Student: What is the target, and where does the binder sit?

Tutor: It is archaeal eL30, a protein of the large ribosomal subunit. The site combines exposed backbone near a helix start with a neighbouring aromatic, proline-rich patch. All structures and outcomes here come from a computational model, so they are plausible but untested.

Student: The target sequence is MAYEVREEAVTLENEIKNVLKSGKVVLGTRQTLKLLKLGKLKVVVMAKTAPPDVVSDVNYYAKLSNVPVLVFSGNSYDLGLLCGKPFPVTLLGVIDLGESRLLELVKGEEEGGK

Our first template, the design to beat, is this 89-residue minibinder: SGSDDEEEFKERLRRAFRNKDFSELREILLMSGKYEAQVRFILRIAKEVFGDKKEFVRIALRVRRLLAKENLRIARKFYRVLKEVAKEQ

Computed backbone of the complex, before any changes:
Amino acid sequence: MAYEVREEAVTLENEIKNVLKSGKVVLGTRQTLKLLKLGKLKVVVMAKTAPPDVVSDVNYYAKLSNVPVLVFSGNSYDLGLLCGKPFPVTLLGVIDLGESRLLELVKGEEEGGK
Amino acid sequence: SGSDDEEEFKERLRRAFRNKDFSELREILLMSGKYEAQVRFILRIAKEVFGDKKEFVRIALRVRRLLAKENLRIARKFYRVLKEVAKEQ
């Protein structure tokens, strides 16, 4: 499921930076999909330009594992740069959120009933 | 050992440079060329592929000409980084 962005100060770009600094991530398509299948991820971030077969796999396994998928508005070169890498990154798998507020960007994941 | 996207990208670049696939190189650099770090990464791969400085520079300048037809800002950044990489040991 794609995410909805709330009108708050929390932005996907900033929270990606926060998780890179304070949490645990894997970078890359194969490692992200591997950990997603194993149920070890809290969130997947996917570049807007991910190839259709990658999008299909991410959506399928994320649904099975109940893992939110956040779509980054830039291409894989933009996401790579954001991750501090001189190469493109299509998928970013989040193992540990650290101090990031990535889950606040997933509107369909709010805790129901108070 | 880093990212598997890194290794796939390196191999894509090596293949494109070895085969002088200028269409592929142009496509990559139109997307990555606004980022000096990515341009530098790409040109370092080219330098490894060719070994010979004359060939490296000749191929890189041909890529620059193709970029300049599409986006002068990217072509100028590419050339600036090319000069830096060409001087590296």

The first trial makes the binder substitutions Ser3Ala and Asp5Phe. Ser3 hydrogen-bonds to the target's Leu27 backbone, and Asp5 to its Thr29 and Thr90. Is that bad news for binding?

Tutor: Yes, predicted binding suffers greatly, and no reliable pose emerges. Both side chains lose their hydrogen-bonding groups, probably removing an anchor.

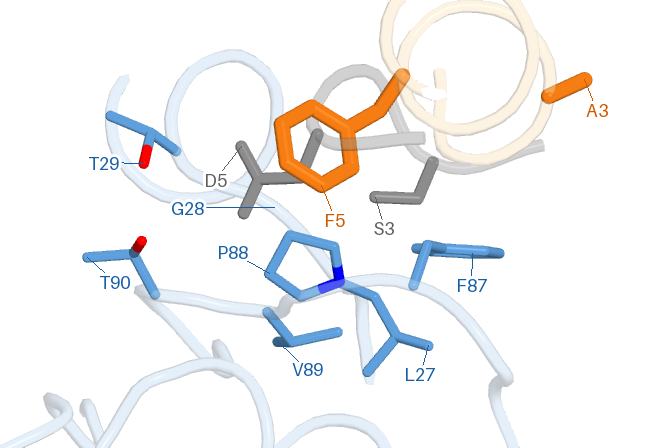
Ser3Ala and Asp5Phe near target Leu27, Thr29 and Thr90, with old side chains gray, new ones orange and target residues blue. Only one of the repeated predictions is pictured each time, with dashes for its possible hydrogen bonds; the text goes by what most predictions agree on, which may be fewer bonds.

Student: Next are Met31Trp and Phe41Met. Met31 rests against the target's Tyr77, and Phe41 against its Pro86 and Phe87. How would you classify the effect?

Tutor: Predicted binding is sharply decreased. Trp31 still meets Tyr77, but Met41 loses Phe87. Added bulk or the missing aromatic contact could be responsible.

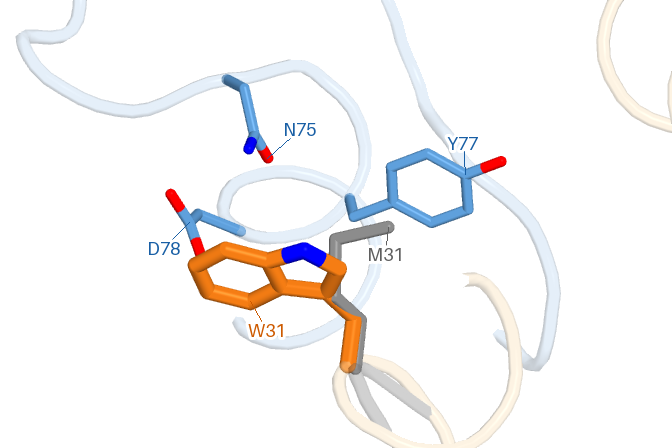
Met31Trp near target Asn75, Tyr77 and Asp78, with the old binder overlaid on the new pose.

Student: Asp5Asn alters that hydrogen-bonding aspartate, while Glu6Leu replaces a residue lying against the target's Phe87. Which way does binding move?

Tutor: Downward, in the model. Leu6 keeps the contact, but Asn5 loses its hydrogen bonds and only grazes Phe87. The target's backbone NH groups may prefer a charged carboxylate to an amide.

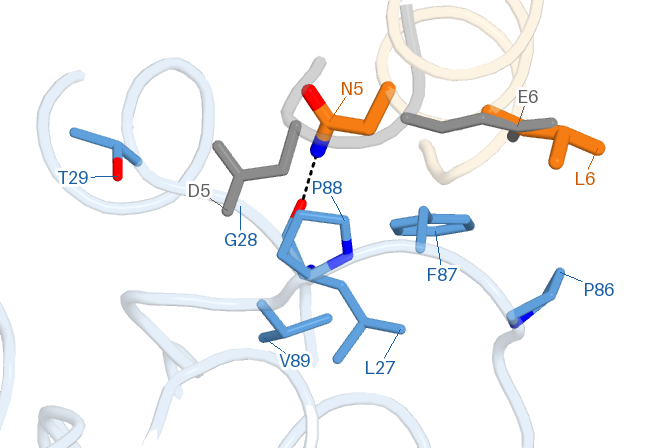
Asp5Asn and Glu6Leu near target Thr29 and Phe87.

Student: Take Gln38Met with Glu70Arg. Gln38 touches the target's Tyr77 and Pro86 and hydrogen-bonds to the Tyr77 backbone; Glu70 has no lasting contact. Worse or better?

Tutor: Better, by prediction, and this becomes the template. Met38 gives up the hydrogen bond but adds target Leu81 and Phe87 to its contacts, while Arg70 stays off the interface. A flexible, nonpolar chain plausibly suits this greasy patch, though it isn't tested alone.

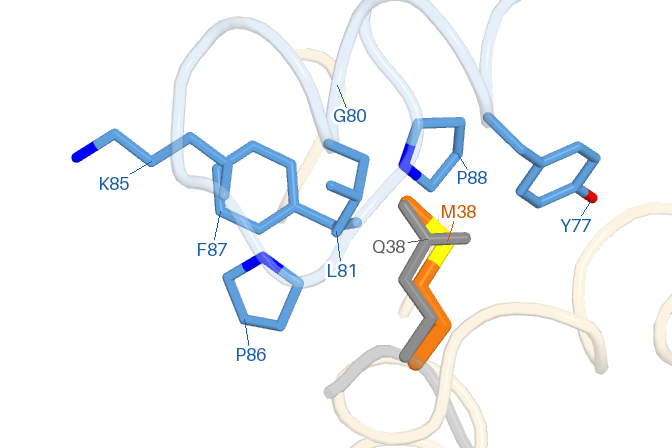
Gln38Met among target Tyr77, Leu81, Pro86 and Phe87.

Student: Consider Phe9Trp and Met31Trp. Phe9 nestles against the target's Tyr77, Phe87 and Pro88, and Met31 against Tyr77. Do they raise, lower or preserve binding?

Tutor: They lower predicted binding greatly. Trp9 keeps those partners and Trp31 adds target Asn75, but the pose shifts and the binder's Asp5 loses hydrogen bonds. The larger rings may push the anchor out of place.

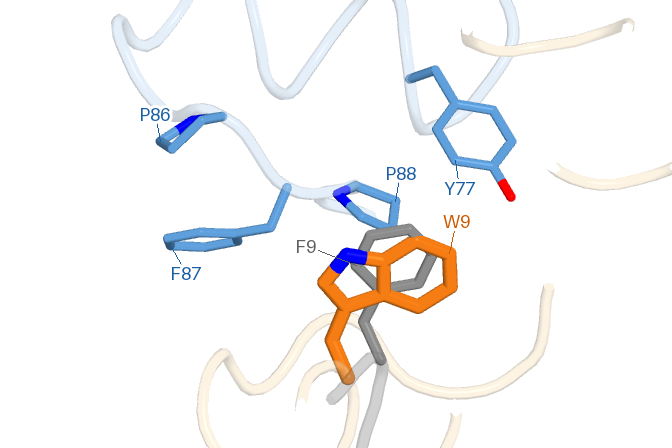
Phe9Trp beside target Tyr77, Phe87 and Pro88.

Student: Now Asp4Ile and Ala37Leu. In this template, Asp4 lightly brushes the target's Leu27, Arg30 and Gln31, and Ala37 its Pro86. Does the variant retain, exceed or fall short of the template's binding?

Tutor: It is predicted to fall short. Ile4 meets target Arg30, and Leu37 reaches Leu81 and Pro86, but the binder's Asp5 loses hydrogen bonds to Thr29 and Thr90. The added packing apparently fails to compensate.

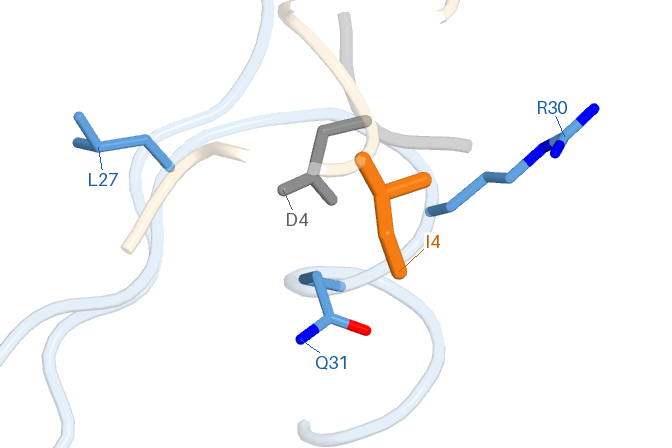
Asp4Ile near target Leu27, Arg30 and Gln31.

Student: Asp4Pro changes the same aspartate, and Tyr35Arg replaces a ring that touches the target's Leu81 and hydrogen-bonds to its Asp78. Does binding suffer?

Tutor: Yes, severely in the prediction, with no dependable pose. Proline lacks a backbone NH and could disturb the binder's first helical turn, but arginine may share the blame.

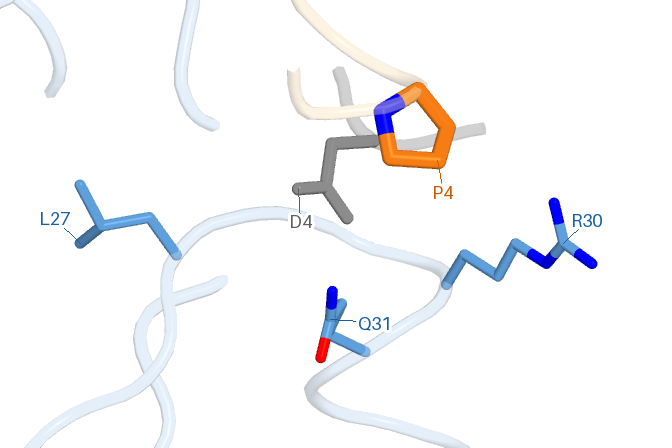
Asp4Pro near target Leu27, Arg30 and Gln31.

Student: What about Gly2Trp and Lys34Gly? Gly2 has no stable contact, and Lys34 forms a salt bridge with the target's Asp78. Increased, decreased or unchanged?

Tutor: Predicted binding is increased, making this the template. Trp2 hydrogen-bonds through its backbone to target Gln31. The salt bridge disappears, as does the bond from the binder's Tyr35 to Asp78, so both seem dispensable. Replacing the flexible Gly2 may steady the binder's N-terminus.

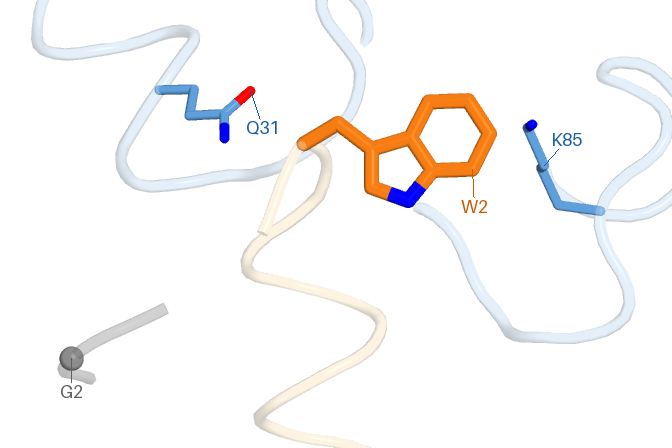
Gly2Trp with target Gln31 and Lys85, the old binder overlaid on the new pose.

Student: Then come Tyr35Ser and Arg64Gly. Tyr35 now leans on the target's Leu81, while Arg64 makes no regular contact. Where does binding go?

Tutor: Steeply downward, says the model. Ser35 scarcely reaches Leu81, and the binder's Ser3 and Asp4 each lose a hydrogen bond. Glycine might destabilize the binder's fourth helix, though this trial cannot separate the substitutions.

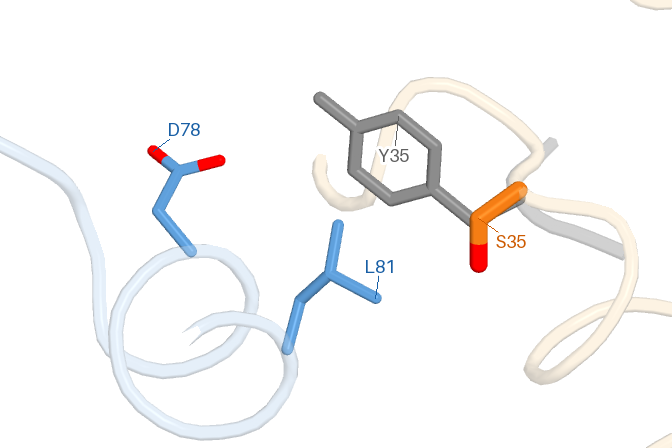
Tyr35Ser near target Asp78 and Leu81.

Student: Try Ser3Asn with Ser32Ala. Ser3 bonds to the target's Leu27 backbone and touches its Phe87; Ser32 sits against its Tyr77. Is binding better or worse?

Tutor: Much worse, as predicted. Ala32 keeps its contact, while Asn3 touches Leu27 and Phe87 without the hydrogen bond. A short hydroxyl side chain may fit where the longer amide cannot.

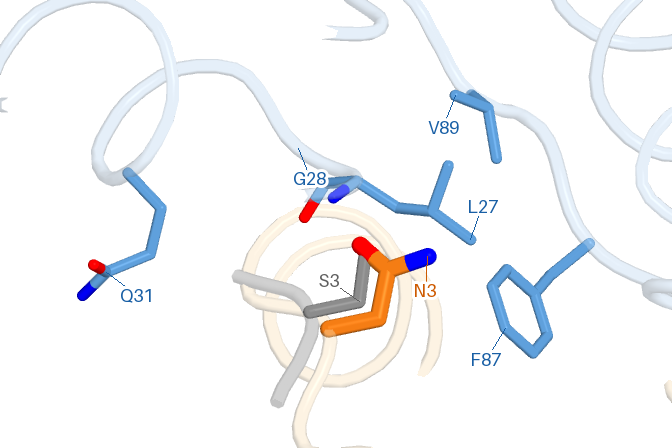
Ser3Asn near target Leu27 and Phe87.

Student: Suppose Ser32Ala and Tyr35Ser are paired, replacing the residues against the target's Tyr77 and Leu81. Is binding raised, lowered or preserved?

Tutor: Roughly preserved in the model, and the template stays. Both contacts survive. That points to Arg64Gly and Ser3Asn as the likelier causes of the previous two losses.

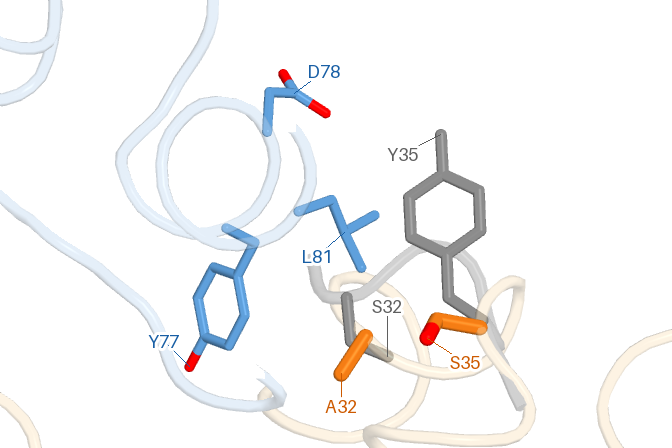
Ser32Ala and Tyr35Ser near target Tyr77, Asp78 and Leu81.

Student: Next, Met31Asn and Ile45Val. Met31 touches the target's Asn75 and Tyr77, its backbone bonding to Asn75; Ile45 has no persistent contact. How does this compare with the template?

Tutor: It retains about the same predicted binding, without replacing the template. Asn31 keeps the backbone bond and the Tyr77 contact, so methionine itself seems unnecessary.

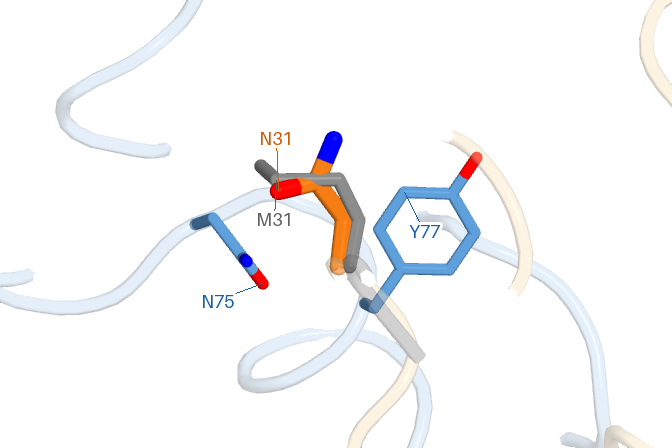
Met31Asn beside target Asn75 and Tyr77.

Student: Ser1Tyr changes a residue with no settled contact, and Ala37Leu one that skims the target's Pro86. Is this bad news?

Tutor: Yes, computed binding drops heavily. Tyr1 finds no partner. Leu37 reaches target Leu81, Lys85 and Pro86, but the binder's Asp4 loses its hold on Arg30. Both Leu37 variants disturb the N-terminal anchor, suggesting that bulk here interferes with seating.

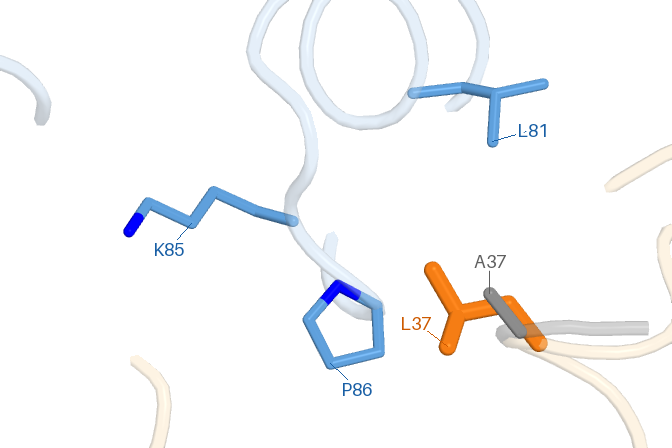
Ala37Leu near target Leu81, Lys85 and Pro86.

Student: How would you classify Trp2Gly with Glu6Arg? Trp2 has its backbone bond to the target's Gln31, and Glu6 lies against its Phe87.

Tutor: Expected binding is decreased. Arg6 still touches Phe87, but Gly2 loses the bond. That fits a useful role for Trp2, although the charge reversal could also matter.

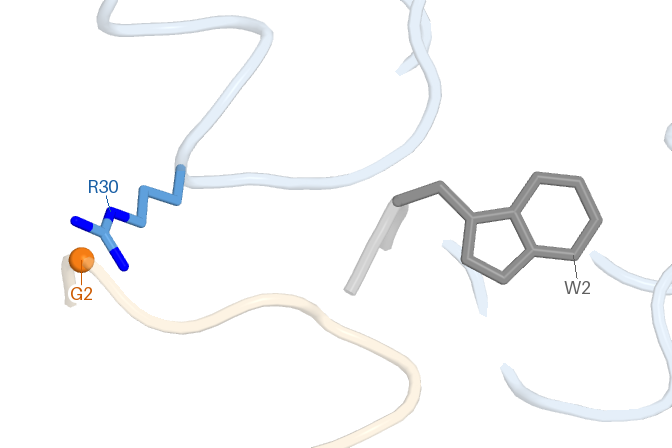
Trp2Gly with target Arg30, the old binder overlaid on the new pose.

Student: Met31Trp and Ser32Phe both replace residues touching the target's Tyr77. In what direction, if any, does binding move?

Tutor: Far downward in the prediction, leaving no credible pose. Two large rings probably crowd Tyr77. Every Trp31 variant fares badly, though always with another substitution present.

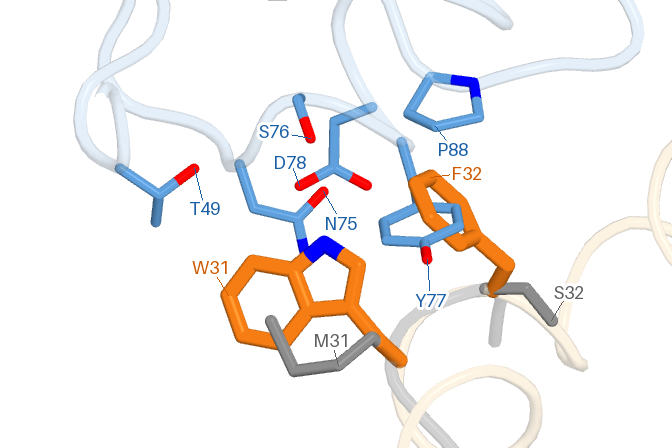
Met31Trp and Ser32Phe near target Asn75 and Tyr77, with the variant overlaid on the earlier pose.

Student: And Asp5His with Phe9Trp? Asp5 bonds to the target's Thr29 and Thr90, while Phe9 touches its Tyr77, Phe87 and Pro88. Worse or better?

Tutor: Predicted binding is far worse, and the model finds no trustworthy pose. Histidine probably cannot stand in for the compact carboxylate, and tryptophan may add crowding.

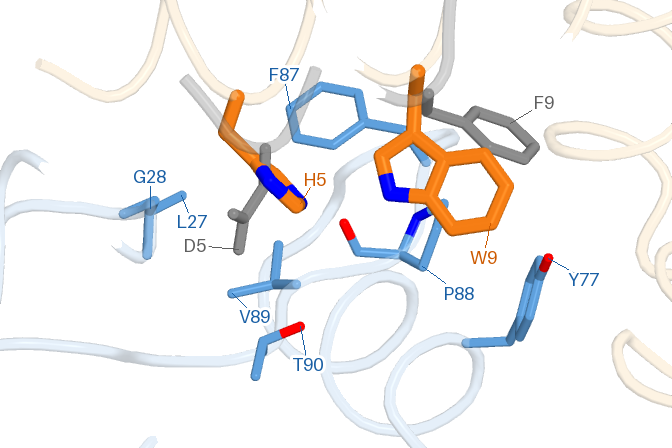
Asp5His and Phe9Trp near target Tyr77, Phe87 and Thr90, with the variant overlaid on the earlier pose.

Student: Consider Trp2Leu and Phe9Trp, at the residue bonded to the target's Gln31 and the ring against its aromatic patch. What happens to binding?

Tutor: The pair lowers it greatly in the model. Leu2 has no lasting contact. Trp9 keeps its partners, but the binder's Asp4 loses bonds to the target's Thr29 and Arg30 backbone. Again, the bigger ring may displace the anchor.

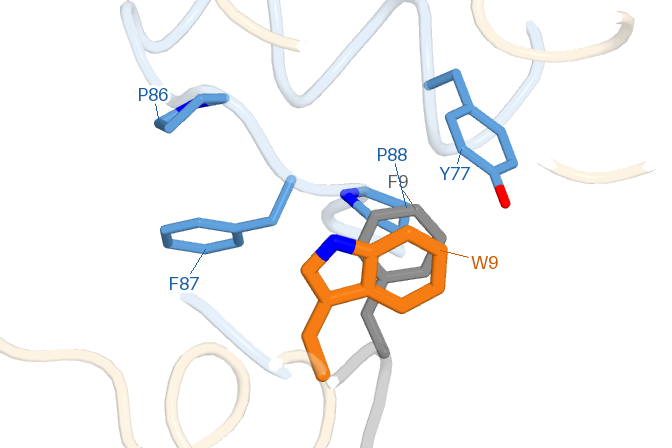
Phe9Trp near target Tyr77, Pro86, Phe87 and Pro88.

Student: Glu6Met replaces the residue against the target's Phe87, and Arg12Met one just brushing its Tyr77. Does this match, exceed or fall short of the template?

Tutor: It roughly matches the predicted binding, so the template stands. Both methionines make similar contacts, suggesting neither charge is essential.

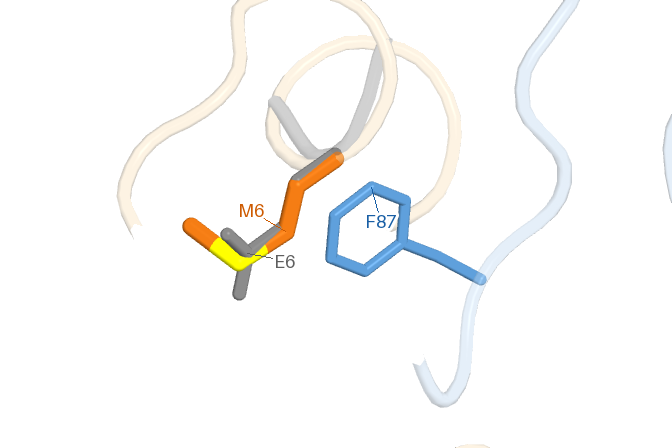
Glu6Met beside target Phe87.

Student: Take Ser3Asn and Glu24Lys. Ser3 bonds to the target's Leu27 backbone, and Glu24 has no consistent contact. Is binding in trouble?

Tutor: Yes, predicted binding falls sharply. Lys24 remains off the interface, while Asn3 loses the hydrogen bond and only skims Leu27 and Phe87. Losing that bond in both Asn3 variants strengthens the case for serine.

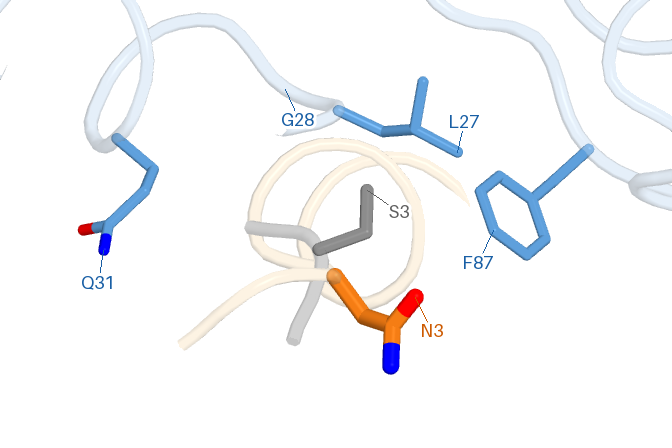
Ser3Asn near target Leu27, Gly28, Gln31 and Phe87.

Student: Which design comes out best overall?

Tutor: The one carrying Gly2Trp, Lys34Gly, Gln38Met and Glu70Arg. It is predicted to bind far better than the start, with a confidently modelled interface: SWSDDEEEFKERLRRAFRNKDFSELREILLMSGGYEAMVRFILRIAKEVFGDKKEFVRIALRVRRLLAKRNLRIARKFYRVLKEVAKEQ

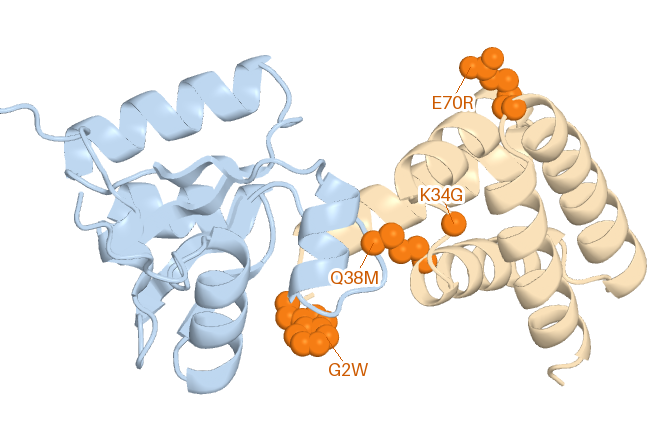
The final complex, with the target pale blue, the binder pale orange and side chains that differ from the start as orange spheres.

Student: So what does this target want from a binder?

Tutor: The predictions favor a polar anchor beside fitted nonpolar packing. The binder's Ser3, Asp4 and Asp5 hydrogen-bond to the target's backbone at Leu27, Thr29 to Gln31, and Thr90, which seems to call for a small hydroxyl and compact carboxylates. Trp2 adds a backbone bond alongside them. The binder's Phe9, Met38 and Phe41 cover the target's patch of Tyr77, Leu81 and Pro86 to Pro88, where phenyl rings and a flexible nonpolar chain are favored.

Binder positions 6, 12, 32 and 35 allow some variation, position 31 accepts asparagine, and the salt bridge to target Asp78 appears optional. The predictions argue against replacing the anchor residues, adding bulk at binder positions 9, 31 or 37, or putting glycine in the helix at 64. Since the substitutions come in pairs, each individual preference remains an inference.